# Binder variants against a flavin reductase like domain-containing protein

The target is a flavin reductase like domain-containing protein from Planctomycetota.

Target sequence: MTSRNDWTPIERCGIGDLLDQIPSGVFLLTGAFGDMRGATLVRWVQQVASQPPMLVVAIEKGQPLSPIIRDSRGFALCLIAANDPVCTRLFKQIPEHTQDPMISIPCMKTPSGAPVPLRATAWFDCEIVRHFDIEADHEVYIGCIHHAGRNEALPSAVTNGAAKKRKSQTPKTKSAGTRLSTQTKSRPRRAR

Starting binder sequence: MSDYDRARRRLADGSAVTVGSDADEEVEIYVDLDGELMLSIIDEDGDVEAYELEPDEFDIEAA

The predicted pose of the binder on its target:
């Protein structure tokens, strides 16, 4: 027999610090269907089977990505290096429309067509086998991994080339403190 | 075939090339998911600005 309350209860509204102790990460979830594509950051991912390998992913409700991955019945889960802020900064906001910011960085496509940033360290290409709509702020997907890869973006296709820049189709008006570099650096241009 | 056309064909596989890096910025060239030749500039904080390259704005100097 154990006499005790060797634990200290805390109010539900105060459990956030304890929840943060449960291992989680920062991942990029992506998908494509037809000419639609999307991406969103997710934190709650776990392997839930080994044969076949399966992942569970929680995604916040209201994401434009959700109907895309349901229509395609698939998604890619991308691993992000802890010291690489690019994807976390680029995808931290829900887009106002279906176009995503993936055109702003180099990306590849998985065998099922899902987009993956080259700067991701790895990816899992998944088929959705279950979707749970729960009474909470997130919904749950279980995906079976059919393909996986490791990204290494170290091409040598263009050596010592200088490239001119141009504005994107959606202009981002930000002035860069551009200066002339040695002959191996190009100067960015921020046309309108 | 122009340097622009050559770059688009070479990078269409989803690869990228870093063409410049100084103390505060990294510059990459790639073909985006829509097939457009792009240049992106990444600052030290990880903010990205991307530009679509025009054929007359792309020039690769031979060594």
């Amino acid at each position: 027999m154990t006499s005790r309350n060797d634990w200290t209860p805390i109010e539900r509204c105060g459990i956030g610090d304890l929840l943060d102790q449960i291992p989680s990460g920062v991942f990029l979830l992506t998908g494509a269907f037809g000419d639609m594509r999307g991406a969103t950051l997710v934190r709650w991912v776990q392997q839930v089977a080994s044969q076949p390998p399966m992942l569970v992913v929680a995604i916040e409700k209201g994401q434009p990505l959700s109907p895309i991955i349901r229509d395609s019945r698939g998604f890619a889960l991308c691993l992000i290096a802890a010291n690489d802020p690019v994807c976390t900064r680029l995808f931290k906001q829900i887009p106002e429309h279906t176009q995503d910011p993936m055109i702003s960085i180099p990306c590849m496509k998985t065998p099922s067509g899902a987009p993956v940033p080259l700067r991701a360290t790895a990816w899992f290409d998944c088929e959705i086998v279950r979707h749970f709509d729960i009474e909470a702020d997130h919904e749950v997907y279980i995906g079976c991994i059919h393909h996986a890869g490791r990204n290494e973006a170290l091409p040598s296709a263009v050596t010592n080339g200088a490239a001119k820049k141009r504005k994107s189709q959606t202009p981002k008006t930000k002035s860069a403190g551009t200066r002339l570099s040695t002959q191996t650096k190009s100067r960015p241009r921020r046309a309108r | 075939m122009s340097d622009y056309d050559r770059a688009r064909r070479r990078l269409a596989d989803g690869s990228a090339v870093t063409v410049g890096s100084d103390a505060d910025e990294e510059v990459e060239i790639y073909v985006d998911l829509d097939g457009e030749l792009m240049l992106s500039i990444i600052d030290e904080d990880g903010d990205v600005e991307a530009y679509e390259l025009e054929p007359d704005e792309f020039d690769i100097e031979a060594a």

All structures and binding outcomes here are computed predictions, not measurements.

## 1. Y30L

Y30L gives a far poorer predicted binder than the starting design. On the binder's second strand, Tyr30 hydrogen-bonds to the backbone of target Ile103, Ser104 and Ile105 and rests against Ile103, Ile105 and Pro106. With leucine, the binder cannot be placed reliably, probably because this side chain has neither the hydroxyl nor the broad ring.

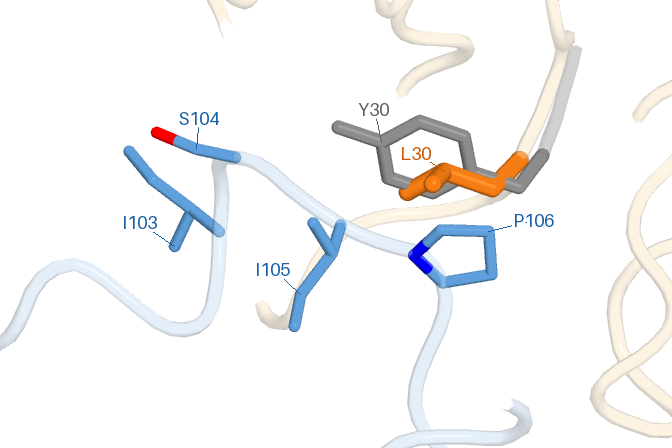
Y30L laid onto the earlier pose, with the old side chain gray, the new one orange and target Ile103, Ser104, Ile105 and Pro106 blue. Dashes in these pictures mark polar contacts in a single prediction; the text goes by what most predictions agree on, which may be fewer bonds.

## 2. L39E/E49Y

The L39E/E49Y candidate is a better predicted binder and becomes the best design so far. On the binder's third strand, Leu39 lies against target Ala163, whereas Glu39 meets target Arg166, whose positive charge may suit it. On the fourth strand, Glu49 grazes target Lys172, whereas Tyr49 leans on target Lys174.

The binder also moves, bringing its Val19 against target Thr159 and its Ile42 against target Val86, while its Asp59 forms a main-chain hydrogen bond with target Asn160. Neither replacement can be credited separately.

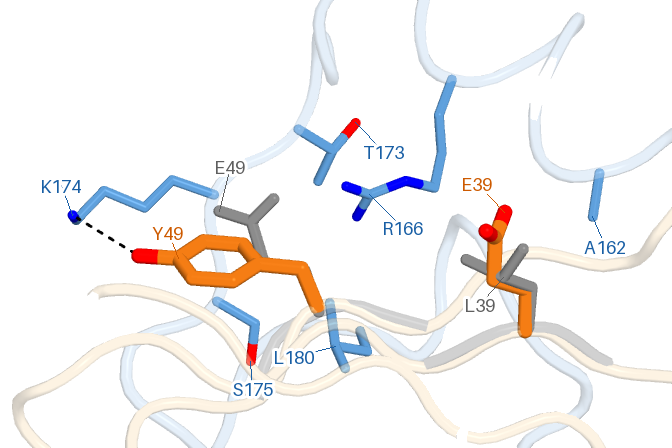
L39E/E49Y, with the old binder laid onto the new pose, near target Ala162, Arg166 and Lys174.

## 3. M38L/F58L

With M38L/F58L, the design is a much poorer predicted binder, and the pair is dropped. Binder position 38 only brushes target Ile103 with either side chain. Binder Phe58, in a loop, rests on target Thr159 and Ala162, but the smaller Leu58 finds no lasting partner. In the shifted pose, binder Ser40 gains a hydrogen bond to the backbone of target Ser104, while binder Tyr30 loses its packing against target Ile103. The lost packing may outweigh the new bond.

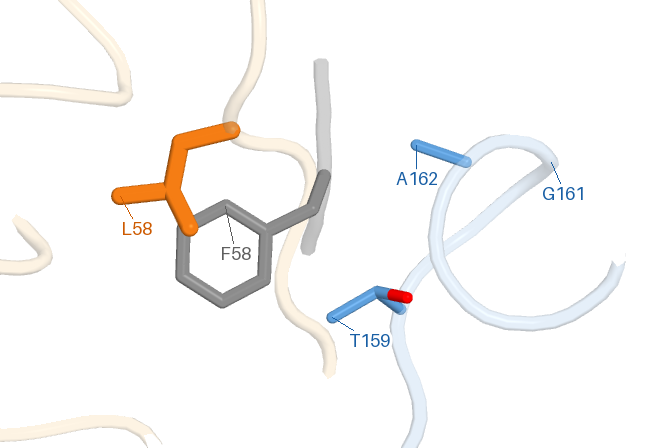
F58L beside target Thr159, Gly161 and Ala162.

## 4. G20P

G20P yields a better predicted binder and is carried forward with L39E/E49Y. In a binder loop, Gly20 skims target Ala157, and Pro20 makes similarly faint contact with target Ala157 and Ala163. As the pose changes, binder Val19 leaves target Thr159, and binder Asp59 and Ala63 lose their main-chain hydrogen bonds with target Asn160 and Ser156, respectively. The contacts do not explain the gain, although proline may usefully stiffen the loop.

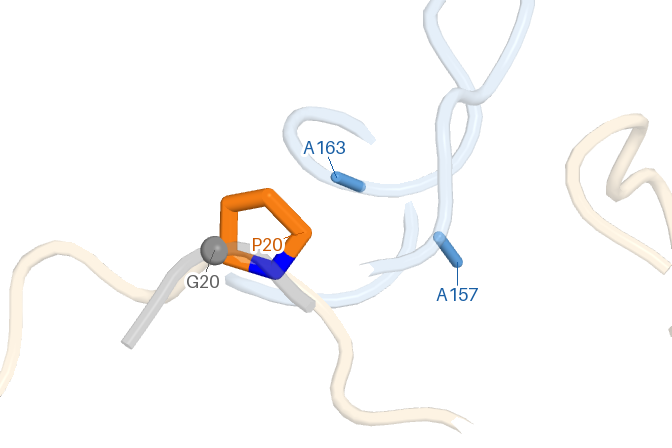
G20P with target Ala157 and Ala163.

## 5. Y30E/D59E

Y30E/D59E is a far poorer predicted binder than the best design so far. It removes binder Tyr30 from the target's Ile103 to Pro106 segment and lengthens binder Asp59, a loop residue lying against target Ala162. No dependable arrangement of the complex emerges. A carboxylate seems ill suited to the nonpolar surface that tyrosine covers, though the two replacements are not separated here.

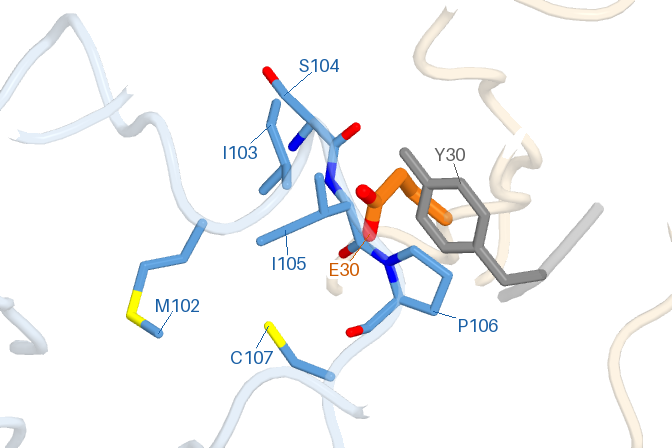
Y30E laid onto the earlier pose, alongside target Met102 through Cys107.

## 6. V17S

The replacement V17S makes a much poorer predicted binder. Val17, on the binder's first strand, sits against target Ala157, and with serine the binding mode becomes uncertain. A small polar side chain plausibly gives up both this nonpolar contact and valine's preference for strand geometry.

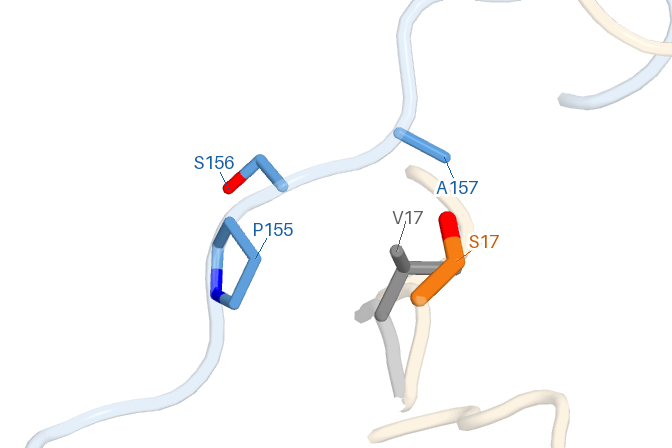
V17S overlaid on the earlier pose, with target Pro155, Ser156 and Ala157.

## 7. S40Y/I60A

A far poorer predicted binder results from S40Y/I60A. Beforehand, Ser40 on the binder's third strand lightly touches target Ser104 and Pro106, and binder Ile60 packs from a loop against target Ala157. The candidate has no reliable placement. Tyrosine may crowd a tight space, alanine may remove useful packing, or both.

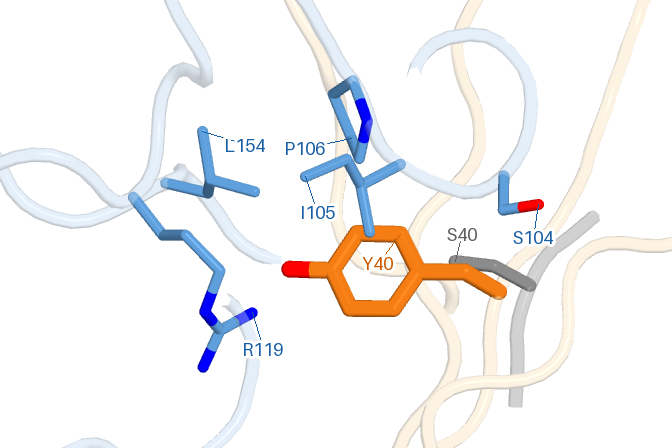
S40Y laid onto the earlier pose, near target Ser104, Pro106, Arg119 and Leu154.

## 8. L33T

L33T is a much poorer predicted binder. From a binder loop, Leu33 nestles among target Arg37, Cys107, Lys109 and Pro115, whereas Thr33 only grazes Arg37. The binder shifts, so that its Tyr30 and Asp32 stop packing against target Ile103 and its Asp34 loses the salt bridge to target Arg37. A new hydrogen bond from binder Ser40 to the backbone of target Ser104 does not compensate. Threonine appears too short and polar for this site.

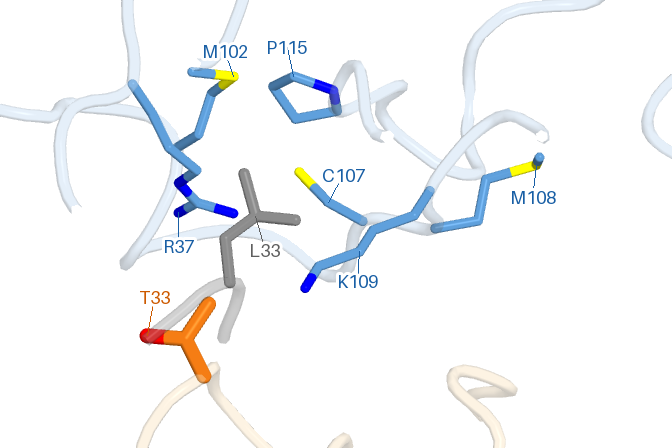
L33T among target Arg37, Cys107, Lys109 and Pro115.

## 9. V17L/A50Q

The pair V17L/A50Q produces a far poorer predicted binder. Binder Val17 contacts target Ala157, and Ala50 on the binder's fourth strand lies against target Ser104. Once both are enlarged, the complex is no longer predicted with confidence. Either site may lack room, and leucine, like serine, lacks valine's strand-favoring beta branch.

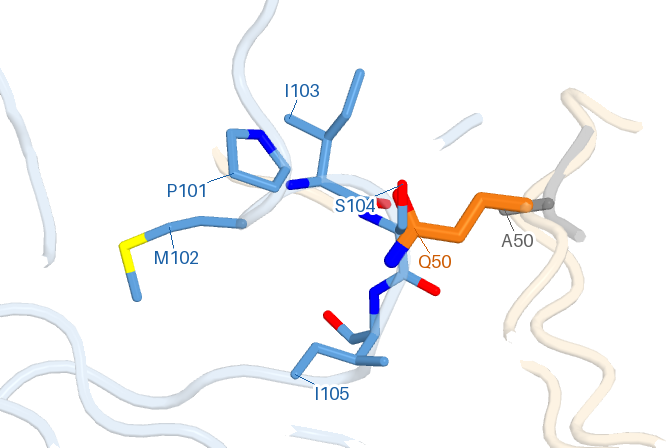
A50Q overlaid on the earlier pose, beside target Pro101 through Ile105.

## 10. T18F

T18F leaves the design a much poorer predicted binder. Thr18, on the binder's first strand, packs against target Leu154 and pairs its backbone with those of target Pro155 and Ala157. It also hydrogen-bonds to target Ser156 and, through its side chain, to the Pro155 backbone. The candidate has no well-defined pose, perhaps because phenylalanine lacks the hydroxyl and its bulk disrupts the backbone pairing.

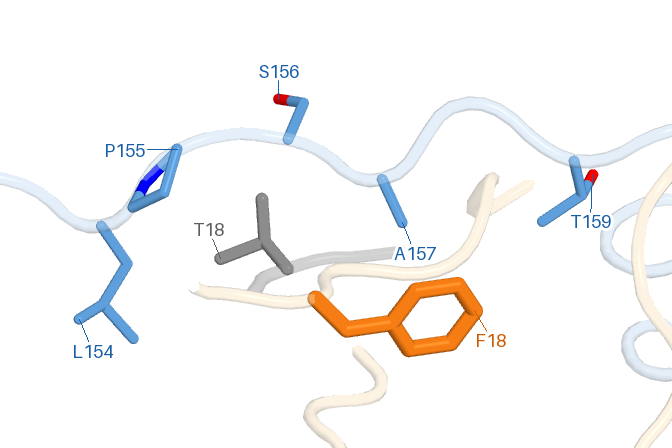
T18F laid onto the earlier pose, with target Leu154 through Ala157 and Thr159.

## 11. V48R/D59H

Against the best design so far, V48R/D59H is a far poorer predicted binder. Val48 on the binder's fourth strand rests against target Ser104 and Ile105, and binder Asp59 against target Ala162. With both replaced, the binder cannot be positioned with confidence. A long, charged arginine may fit badly where compact valine sits, but His59 could also contribute.

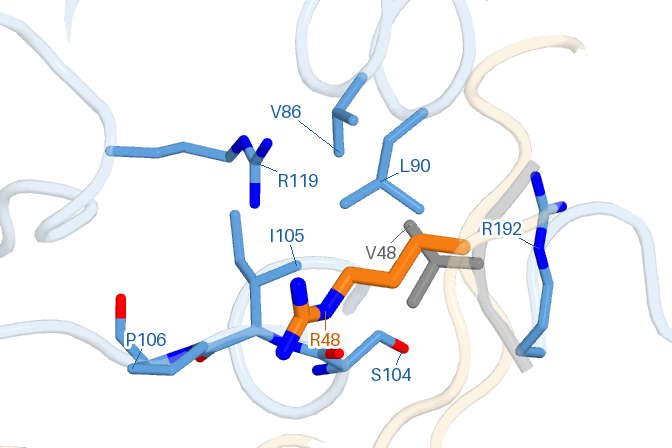
V48R overlaid on the earlier pose, near target Val86, Leu90, Ser104 and Ile105.

## 12. E54Y/E57P

E54Y/E57P gives a much poorer predicted binder. Neither of these binder loop positions keeps a steady contact with the target, before or after, so their contacts do not explain the result. The pose nevertheless shifts, and binder Tyr30 loses its packing against target Ile103, possibly as an indirect effect of altered loop shape or reduced negative charge.

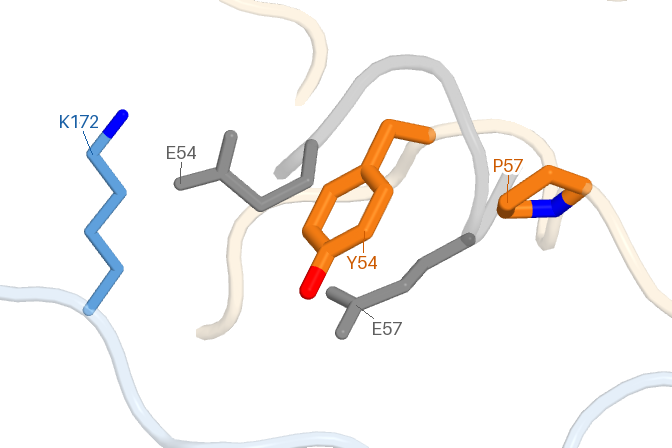
E54Y/E57P with target Lys172.

## 13. E54N/D59E

The E54N/D59E candidate is a poorer predicted binder and is not kept. Binder position 54 still has no lasting target partner, and binder Glu59 does not retain the contact that Asp59 makes with target Ala162. That loss and an accompanying shift in pose may contribute, but the cause cannot be assigned to either replacement.

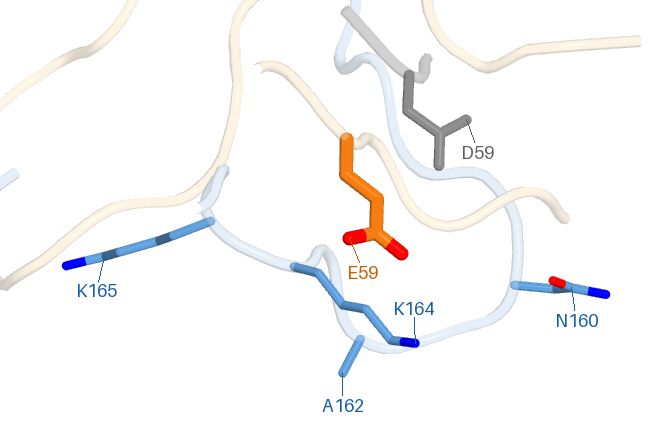
D59E near target Asn160, Ala162, Lys164 and Lys165.

## 14. A16F

With A16F, the candidate is a far poorer predicted binder. Ala16, in the binder loop just before the first strand, fits against target Pro106 and Leu154. Phenylalanine leaves no convincing pose, suggesting that this space accommodates a methyl group but not an aromatic ring.

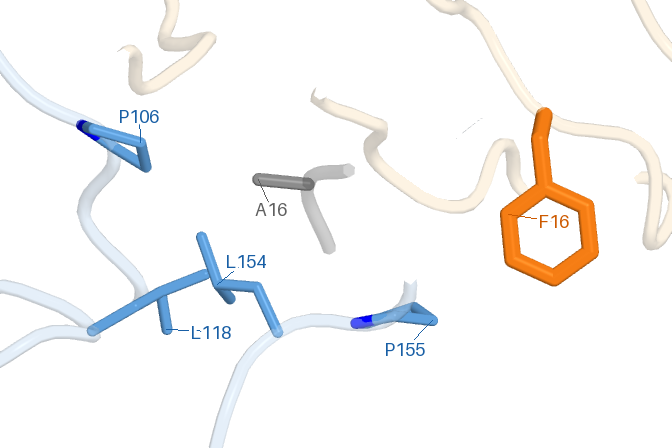
A16F laid onto the earlier pose, among target Pro106, Leu118, Leu154 and Pro155.

## 15. Y49E/A62L

Y49E/A62L is a better predicted binder and becomes the best design so far. By this stage, binder Tyr49 has no persistent target contact, and restoring the starting glutamate brings faint contacts with target Gln183, Thr184 and Lys185. In the binder's terminal loop, Ala62 has no steady partner, whereas Leu62 brushes target Ala157. The pose also shifts. Negative charge near target Lys185 may help, but such light contacts do not establish which replacement matters.

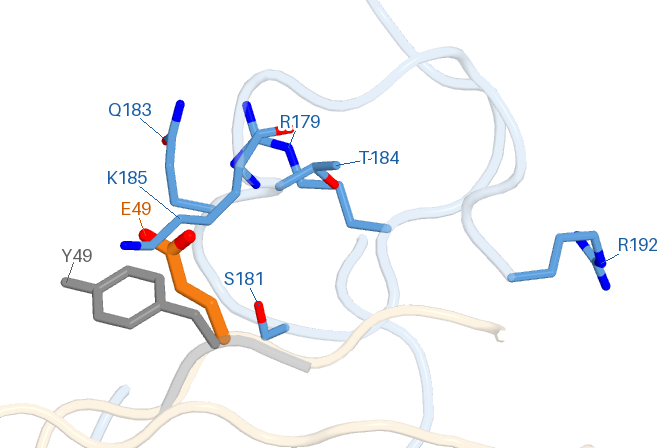
Y49E near target Arg179, Gln183, Thr184 and Lys185.

## 16. Y30W

Y30W makes a poorer predicted binder and is set aside. Binder Trp30 still covers target Ile103 through Pro106, but it lacks the hydrogen bonds that Tyr30 makes to the target backbone. In the altered pose, binder Glu25 gains a salt bridge with target Arg187, and binder Ser40 a hydrogen bond to the backbone of target Ser104. Meanwhile, binder Asp32 loses its packing against target Ile103, and binder Leu33 against target Cys107 and Lys109. An aromatic ring seems to preserve part of tyrosine's role, with the hydroxyl and exact shape supplying the rest.

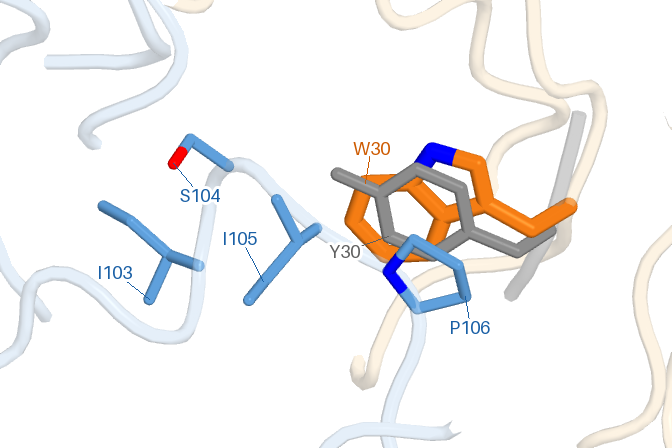
Y30W against target Ile103, Ser104, Ile105 and Pro106.

## 17. Y30V/L33V

The pair Y30V/L33V yields a much poorer predicted binder. Valine cannot reproduce the hydrogen bonds from binder Tyr30 to the target backbone, and it has less reach than binder Leu33 toward target Arg37, Cys107, Lys109 and Pro115. No trustworthy pose remains, consistent with the cost of shortening these side chains separately in Y30L and L33T.

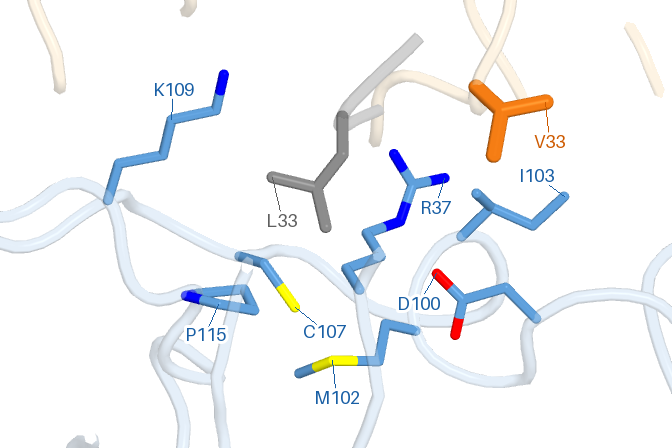
L33V overlaid on the earlier pose, among target Arg37, Met102, Cys107, Lys109 and Pro115.

## 18. Y30W/V48E

Y30W/V48E is a far poorer predicted binder than the best design so far. Binder Tyr30 and Val48 both engage target Ser104 and Ile105, and replacing them together leaves the binding mode unresolved. Because Y30W alone retains a pose and costs less, the further decline points to V48E, at least alongside tryptophan. As with the candidate containing V48R, a longer, charged side chain probably suits this packing site poorly.

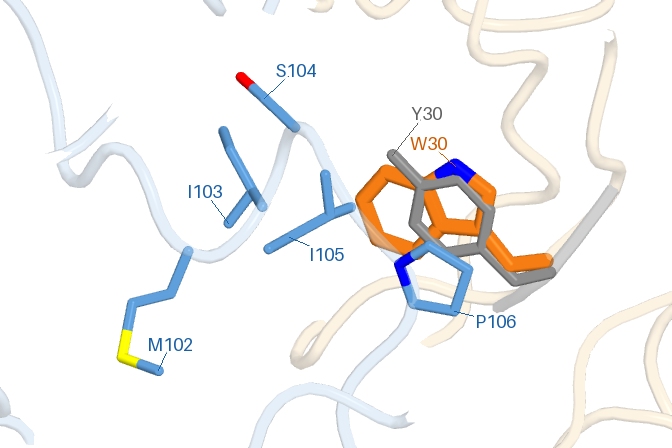
Y30W laid onto the earlier pose, alongside target Met102 through Pro106.

## The best design and what the target wants

The best design overall is candidate 15, which differs from the start by G20P/L39E/A62L. It is a far better predicted binder than the starting design, and its interface is modelled with confidence.

Final binder sequence: MSDYDRARRRLADGSAVTVPSDADEEVEIYVDLDGELMESIIDEDGDVEAYELEPDEFDIELA

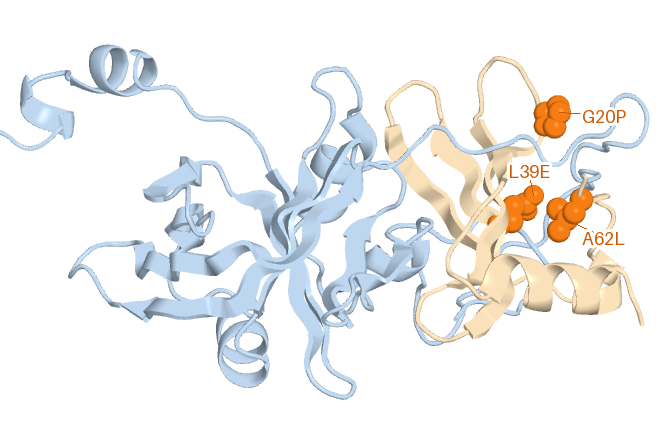
The whole final complex, with the target pale blue, the binder pale orange and the side chains that differ from the start as orange spheres.

The predictions favor a binder that fits closely around target Ile103 to Pro106. At binder position 30, they prefer tyrosine, which combines ring packing with hydrogen bonds to the target backbone. Compact nonpolar residues support it: binder Ala16 against target Pro106 and Leu154, Val48 against target Ser104 and Ile105, and Ala50 against target Ser104. Binder position 33 favors leucine, which reaches target Arg37, Cys107, Lys109 and Pro115. Along the target's Leu154 to Ala157 loop, the preferred binder residues are Val17 for packing and Thr18 for backbone pairing.

Around this core, the modelled interface matches acidic binder residues to target arginines: Glu26 and Glu28 to Arg119, Asp34 to Arg37, Asp47 to Arg89, and Glu39 and Glu57 to Arg187. Proline is favored at binder position 20, whereas Glu39 and Leu62 are supported only as parts of paired replacements.

On the binder, the predictions argue against replacing Tyr30, putting small polar residues at 17 or 33, adding bulky rings at 16 or 18, and introducing charge at 48. Larger residues at 40 and 50 and smaller ones at 58 and 60 also look unfavorable, although that evidence comes only from pairs.